A minibinder for a Limosilactobacillus cold shock domain protein

The binder covered a β-sheet face of a cold shock domain-containing protein from Limosilactobacillus. Exposed tryptophan, phenylalanine and tyrosine rings formed the middle of this surface, with lysines and a loop arginine around the rim. The 90-residue binder lay against it with its first two helices.

Target sequence: MLTGTVKQYDQQKGWGFISIPHEPAVYVHARGIMPYDRHELRSGDRVSLVVIQGKRGPQAARVKIIR

Starting binder: SREARLVENFSFLLRGFADFKVGELEEMVEAGKSRAELEAFAEEVIKDEKGILEVFLKDKKATEEEAAAIRAAAEVLIEETKARIRKVLQ

Predicted structure:
Amino acid sequence: MLTGTVKQYDQQKGWGFISIPHEPAVYVHARGIMPYDRHELRSGDRVSLVVIQGKRGPQAARVKIIR
Amino acid sequence: SREARLVENFSFLLRGFADFKVGELEEMVEAGKSRAELEAFAEEVIKDEKGILEVFLKDKKATEEEAAAIRAAAEVLIEETKARIRKVLQ
């Protein structure tokens, strides 16, 4: 489980990216955000996340706002 | 170097975005979406890649030299995305 900062998230488009200390930034799609937080996520939010690997590269999953 | 590291990090970010979006486009084709819907989606993907570039440059506080290298990489990657889109839509 990692902690990062949302640098961009567009609610209408359903995607953004998360900056992670000492790691490359990662893409996040709305489906990777926990349902409770999916419509609340904004640029500047601190989040917990995991990075999953696929044939198309890393993306954020289980993204949850840290309050 | 910091420049090389930033170019590499940007490239991984943009390829991840493009891979996801091209996959979505493929699903839209299989679902029978109209040509107009497909083209609008594809246009937005390219616009979004350009937006990601500008947000990345600001977030990393890239120097003028670093920004030039990252923009050069972005040009190549965006043309790659356009080619992938053309192949999906042909």
């Amino acid at each position: 489980m990692l902690t990062g900062t949302v640098k961009q998230y567009d609610q209408q488009k359903g995607w953004g990216f998360i900056s992670i200390p000492h790691e490359p930034a990662v893409y996040v799609h709305a489906r990777g955000i926990m349902p409770y937080d999916r419509h609340e996520l904004r640029s500047g939010d601190r989040v917990s996340l995991v990075v999953i690997q696929g044939k198309r590269g890393p993306q954020a999953a289980r993204v949850k706002i840290i309050r | 170097s910091r420049e090389a590291r930033l170019v590499e990090n940007f490239s991984f970010l943009l390829r991840g975005f493009a891979d996801f979006k091209v996959g979505e486009l493929e699903e839209m084709v299989e679902a029978g979406k109209s040509r107009a819907e497909l083209e609008a989606f594809a246009e937005e993907v390219i616009k979004d890649e350009k937006g990601i570039l500008e947000v990345f440059l600001k977030d990393k506080k890239a120097t003028e030299e670093e920004a030039a290298a990252i923009r050069a990489a972005a040009e190549v990657l965006i043309e790659e995305t356009k080619a992938r889109i053309r192949k999906v839509l042909q």

All structures and binding changes here were computed, not measured. Each candidate was made from, and compared with, the best design so far, called the reference. Changes always refer to binder residues.

1. With Ile52Leu, predicted binding stayed about where it was. Ile52, on helix 2, rested against target Trp15, and leucine kept that contact while also reaching target Phe17. Either aliphatic shape apparently suited these rings, and the starting design remained the reference.

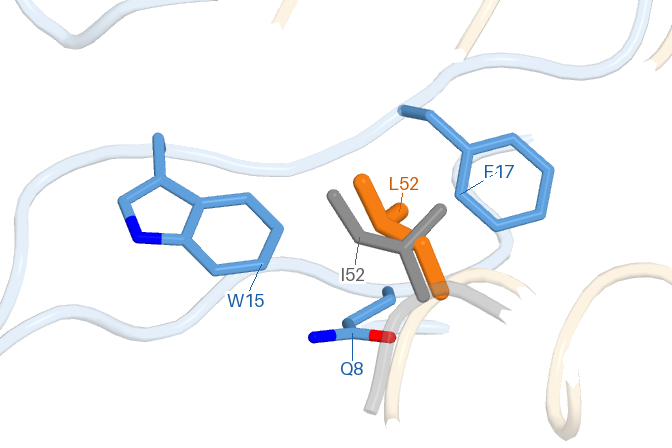
Ile52Leu beside target Gln8, Trp15 and Phe17, with the old side chain gray, the new one orange and target residues blue. Each close-up shows one of several predicted models, with close polar atoms joined by dashes; the discussion ignores those that don't recur across predictions.

2. When it came to Asp48Trp + Ile52Leu, modelled binding got worse. Asp48, on helix 2, had lain against target Lys13 and Trp15, forming a salt bridge to the lysine and a hydrogen bond to the tryptophan. The candidate could not be placed reliably on the target, so its contacts were unknown. Since Ile52Leu alone had been neutral, the likelier cause was Asp48Trp, which put a bulky, uncharged ring in place of a small acid. The pair was dropped.

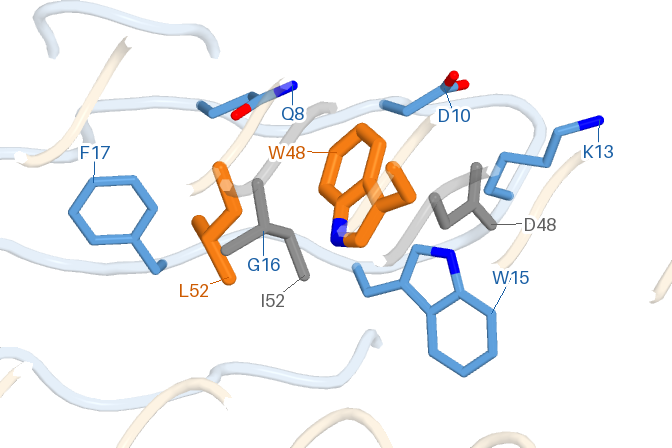
Asp48Trp + Ile52Leu with target residues including Asp10, Lys13, Trp15 and Phe17.

3. All told, the Asn9Leu + Asp48Leu candidate was predicted to bind more weakly, and it was set aside. Asn9, on helix 1, had touched target Pro24, but again there was no trustworthy arrangement of the new complex to inspect. Leucine at binder position 48 could supply neither the salt bridge nor the hydrogen bond of aspartate. That offered a plausible explanation, although the two changes were not separated.

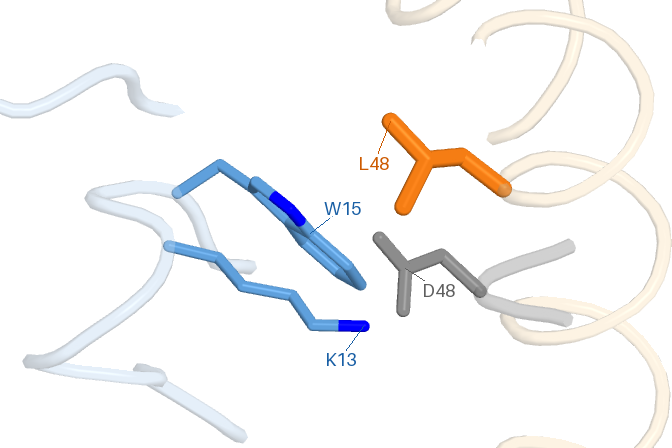
Asp48Leu next to target Lys13 and Trp15.

4. For Glu24Tyr, binding was expected to fall, and the reference stood. Glu24, on helix 1, had only grazed target His29, yet with tyrosine there the binder's placement became uncertain. So marginal an original contact did not explain the loss.

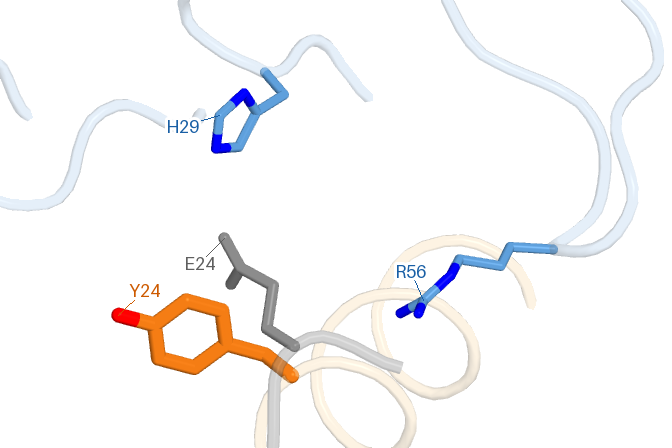
Glu24Tyr with target His29 and Arg56.

5. What happened with Leu13Gln + Asp19Asn was that predicted binding went up sharply. Both sites lay on helix 1. Leu13 had contacted target Phe17, Ala25 and Val26, and glutamine kept Phe17 and Ala25. Asp19 had leaned on target Arg56, whereas asparagine scarcely reached it. Elsewhere, target Phe17 gained contact with the binder's own Phe17 and Ile52 and lost it with binder Val55. The helices may therefore have settled better over the aromatic patch, but neither change could be credited alone. This candidate became the reference.

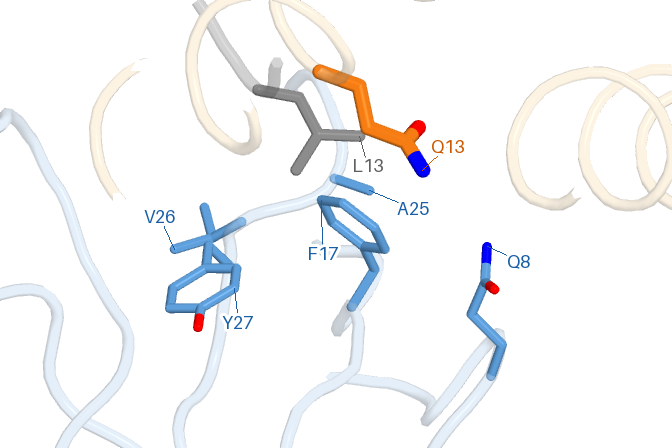
Leu13Gln among target Gln8, Phe17, Ala25, Val26 and Tyr27.

6. As for Asn9Lys, computed binding stayed roughly level. Lysine lay against target Pro24 just as asparagine had, and its positive charge found no steady partner on the target. The change was not kept.

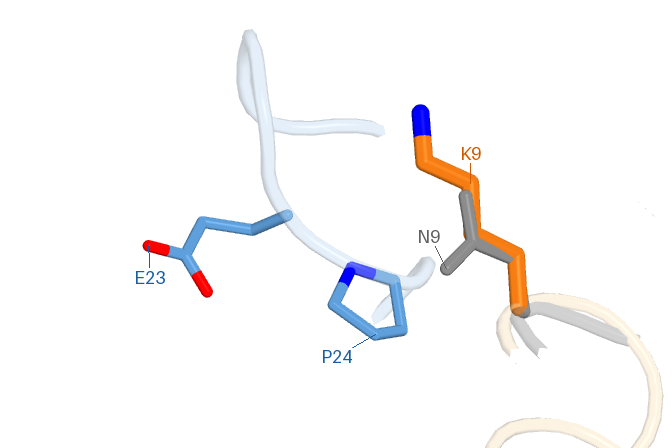
Asn9Lys with target Glu23 and Pro24.

7. Overall, Asp59Glu + Leu77Asn was predicted to bind more weakly and was not carried forward. Asp59, on helix 2, had both nestled against target Lys7 and paired with its charge; the longer glutamate kept only the salt bridge. Binder position 77, on helix 3, had no lasting target contact with either side chain. A poorer fit at the lysine could have mattered, as could an effect on the binder's fold, since asparagine is more polar than leucine and less suited to a helix.

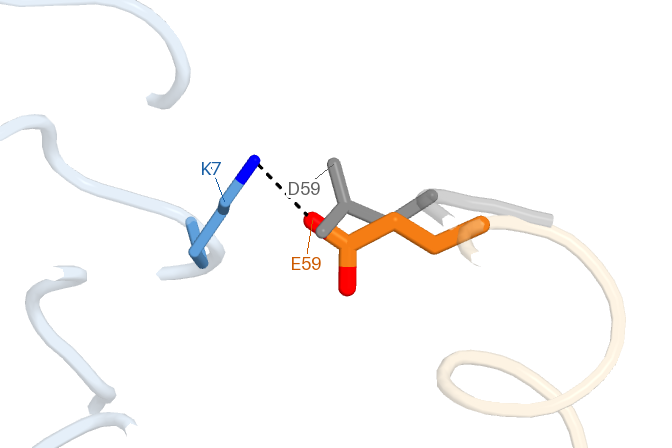
Asp59Glu beside target Lys7.

8. For Glu27Thr + Asp48Asn, the prediction was a fall in binding. Glu27, on helix 1, had formed a salt bridge with target Arg56, which threonine merely brushed. At binder position 48, asparagine stayed against target Trp15 but exchanged the salt bridge to target Lys13 for a hydrogen bond. Each change removed an acid facing the basic rim, so either or both could have been responsible. The reference kept its acids.

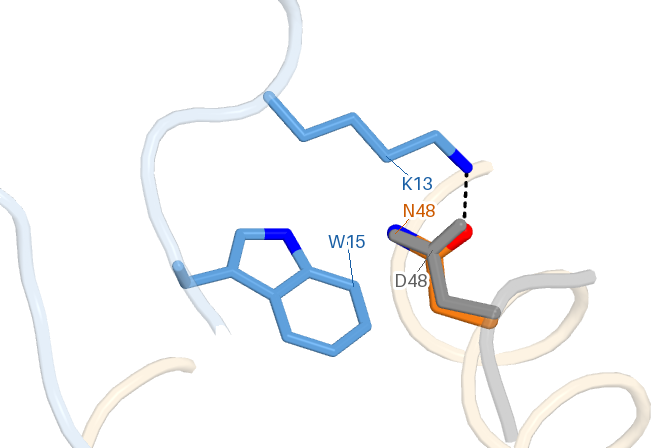
Asp48Asn with target Lys13 and Trp15.

9. With Glu24Asp, modelled binding went up. Glutamate had only skimmed target Tyr27 and Arg56 in the reference, whereas aspartate, one methylene shorter, formed a salt bridge with that arginine. Binder Phe20 also gained a backbone hydrogen bond to it. Because the charge was unchanged, the benefit probably came from where the carboxylate was held relative to the target loop. This candidate became the reference.

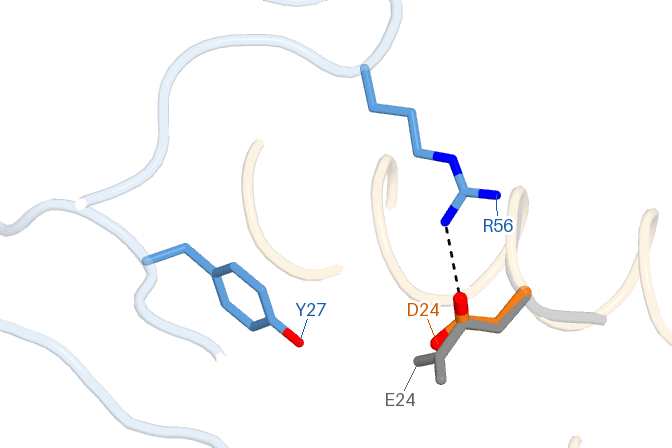
Glu24Asp with target Tyr27 and Arg56.

10. When it came to Gly23Asp, predicted binding got much worse. Gly23, on helix 1, had made a backbone hydrogen bond to target Arg56. Aspartate instead pressed against the arginine and formed a salt bridge, while binder Phe20 lost its backbone hydrogen bond to that residue and its packing against target Gly57 and Pro58. The absence of a side chain had probably let the loop approach closely, and a new charge pair did not make up for disturbing that fit. Glycine stayed.

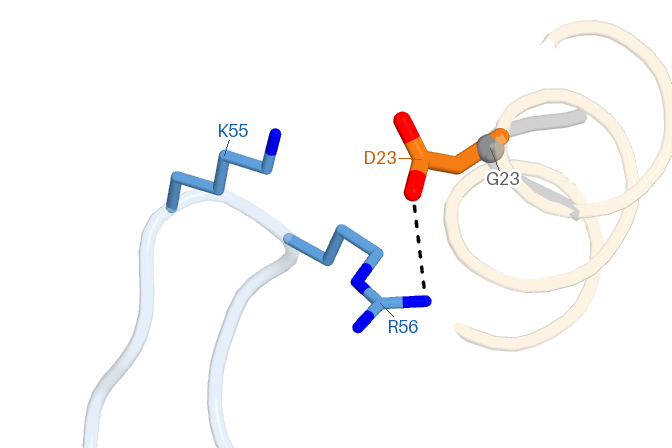
Gly23Asp beside target Lys55 and Arg56.

11. All told, the Phe20His candidate was predicted to bind about as well as the reference, which was retained. Phe20, on helix 1, had fitted against target Tyr27 and the stretch from Arg56 to Gln59. Histidine gave up packing against target Gly57 and Pro58, but kept the other contacts and added a hydrogen bond to the proline's backbone. The polar gain seemed to offset the lost packing.

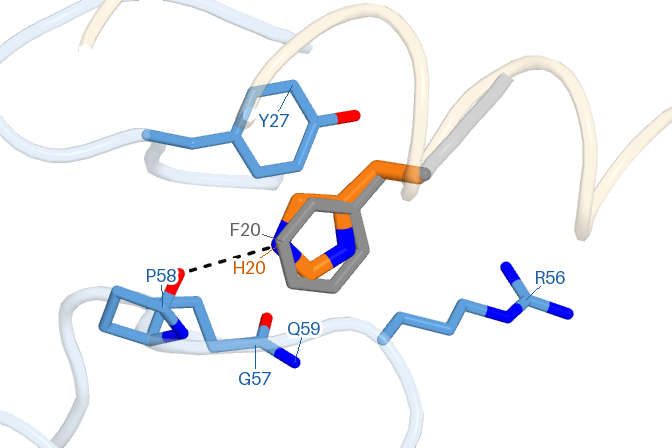
Phe20His among target Tyr27, Arg56, Gly57, Pro58 and Gln59.

12. For Gln13Met, binding was expected to hold. Methionine touched target Phe17 and Ala25 as glutamine had, suggesting that a flexible chain of similar length sufficed and that the amide was dispensable. Glutamine remained in the reference.

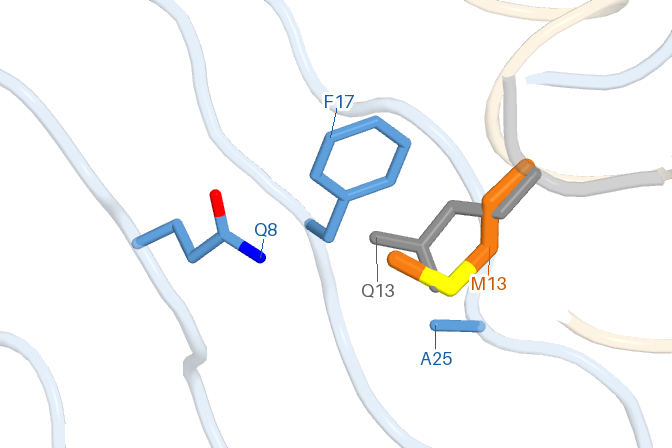
Gln13Met with target Gln8, Phe17 and Ala25.

13. What happened with Gly16Ser was that computed binding went up. Gly16, on helix 1, had made no persistent contact with the target, while serine lightly touched target Tyr27 and Pro58. It may have filled a small gap or steadied the helix, being less flexible than glycine, but such faint contacts did not settle the cause. The change joined the reference.

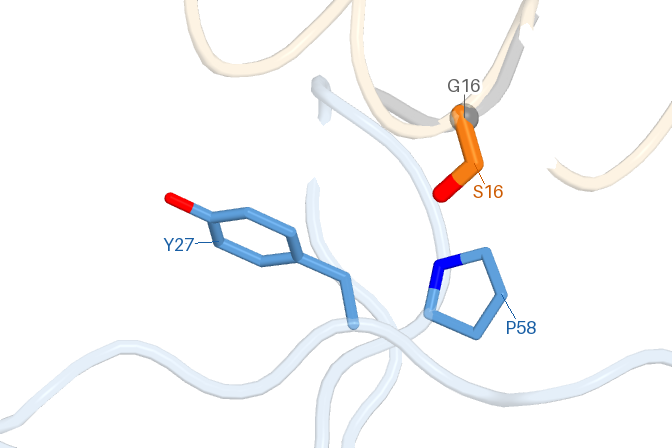
Gly16Ser near target Tyr27 and Pro58.

14. As for Asp24Tyr, predicted binding got worse. The salt bridge to target Arg56 gave way to a glancing contact, and binder Phe20 lost its backbone hydrogen bond to the same residue. These were the interactions that had arrived with Glu24Asp, which supported the idea that a short acid helped position the loop. Aspartate was retained.

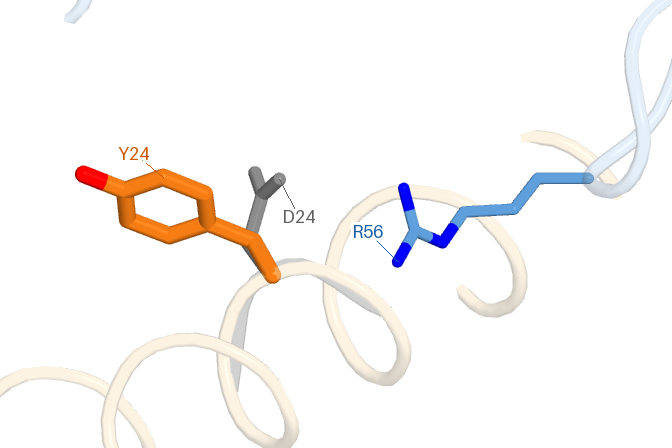
Asp24Tyr beside target Arg56.

15. On balance, the Gln13Arg candidate was modelled as binding much like the reference and did not replace it. Arginine stayed against target Phe17 but left target Ala25, and binder Asp59 no longer packed against target Lys7. Neither loss carried an evident cost, and binder position 13 appeared tolerant of long side chains with quite different tips.

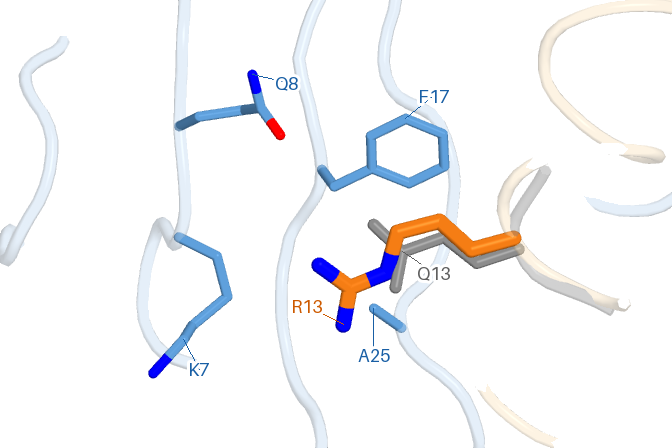
Gln13Arg with target Lys7, Gln8, Phe17 and Ala25.

16. For Lys21Tyr + Asp59Glu, binding was expected to fall steeply. Lys21, on helix 1, had lain against target Trp15. Tyrosine kept that contact and added packing and a hydrogen bond with target Tyr27, while binder Glu59 touched target Lys7 without the former salt bridge. Binder Phe17 came away from target Phe17 and Tyr27, and binder Phe20 lost its packing against target Arg56. New contacts joined binder Phe20 to target His29 and binder Asn9 to target Pro24. This looked like a shift of helix 1 at the expense of the central packing, though neither change was tested alone. Both were discarded.

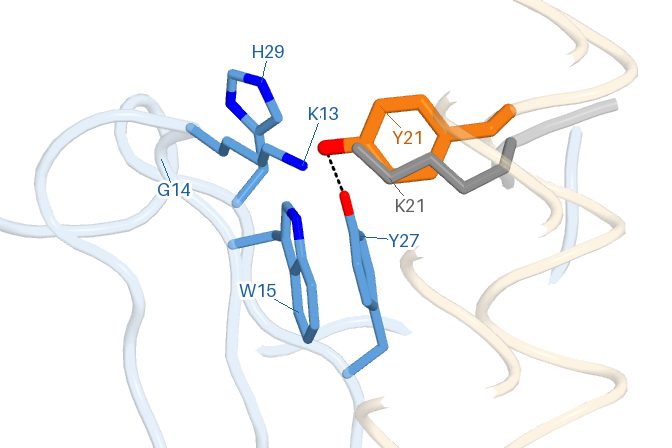
Lys21Tyr with target Lys13, Gly14, Trp15, Tyr27 and His29.

The best design was candidate 13, which carried Leu13Gln + Gly16Ser + Asp19Asn + Glu24Asp. Its interface was modelled with confidence, and its predicted binding was far better than that of the start.

Final binder: SREARLVENFSFQLRSFANFKVGDLEEMVEAGKSRAELEAFAEEVIKDEKGILEVFLKDKKATEEEAAAIRAAAEVLIEETKARIRKVLQ

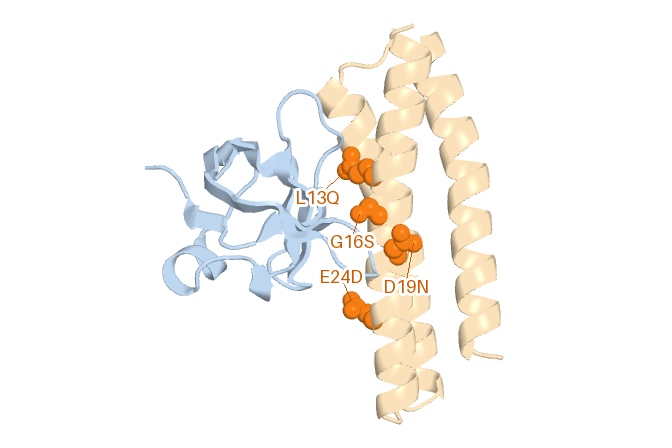
The final complex, with the target pale blue, the binder pale orange and the side chains that differ from the start as orange spheres.

The predictions favored a binder that covered the target's Trp15, Phe17 and Tyr27 with aromatic and aliphatic side chains. Binder Phe17, Phe20, Lys21 and Ile52 did that work, flanked by binder Phe12 against target Pro24 and Pro58 and binder Val55 against target Gln8. There was some latitude in the binder: leucine served at 52, histidine at 20, lysine at 9, and methionine or arginine at 13. Serine was preferred to glycine at 16, while Gln13 and Asn19 were favored as a pair.

Around this center, the preferred designs met the basic rim with acids. Binder Asp24 and Glu27 paired with target Arg56, binder Glu44 and Asp48 with target Lys13, and binder Asp59 with target Lys7. The clearest preferences were opposite the target's Arg56 loop, where the binder did best with a short acid at 24 and glycine at 23. The predictions argued against tyrosine at 24 and against crowding 23, even with a complementary charge. They also suggested keeping binder Lys21, Glu27, Asp48 and Asp59, although these were changed only in combinations. Above all, they disfavored new salt bridges or hydrogen bonds that came with a looser fit to the aromatic patch or the arginine loop.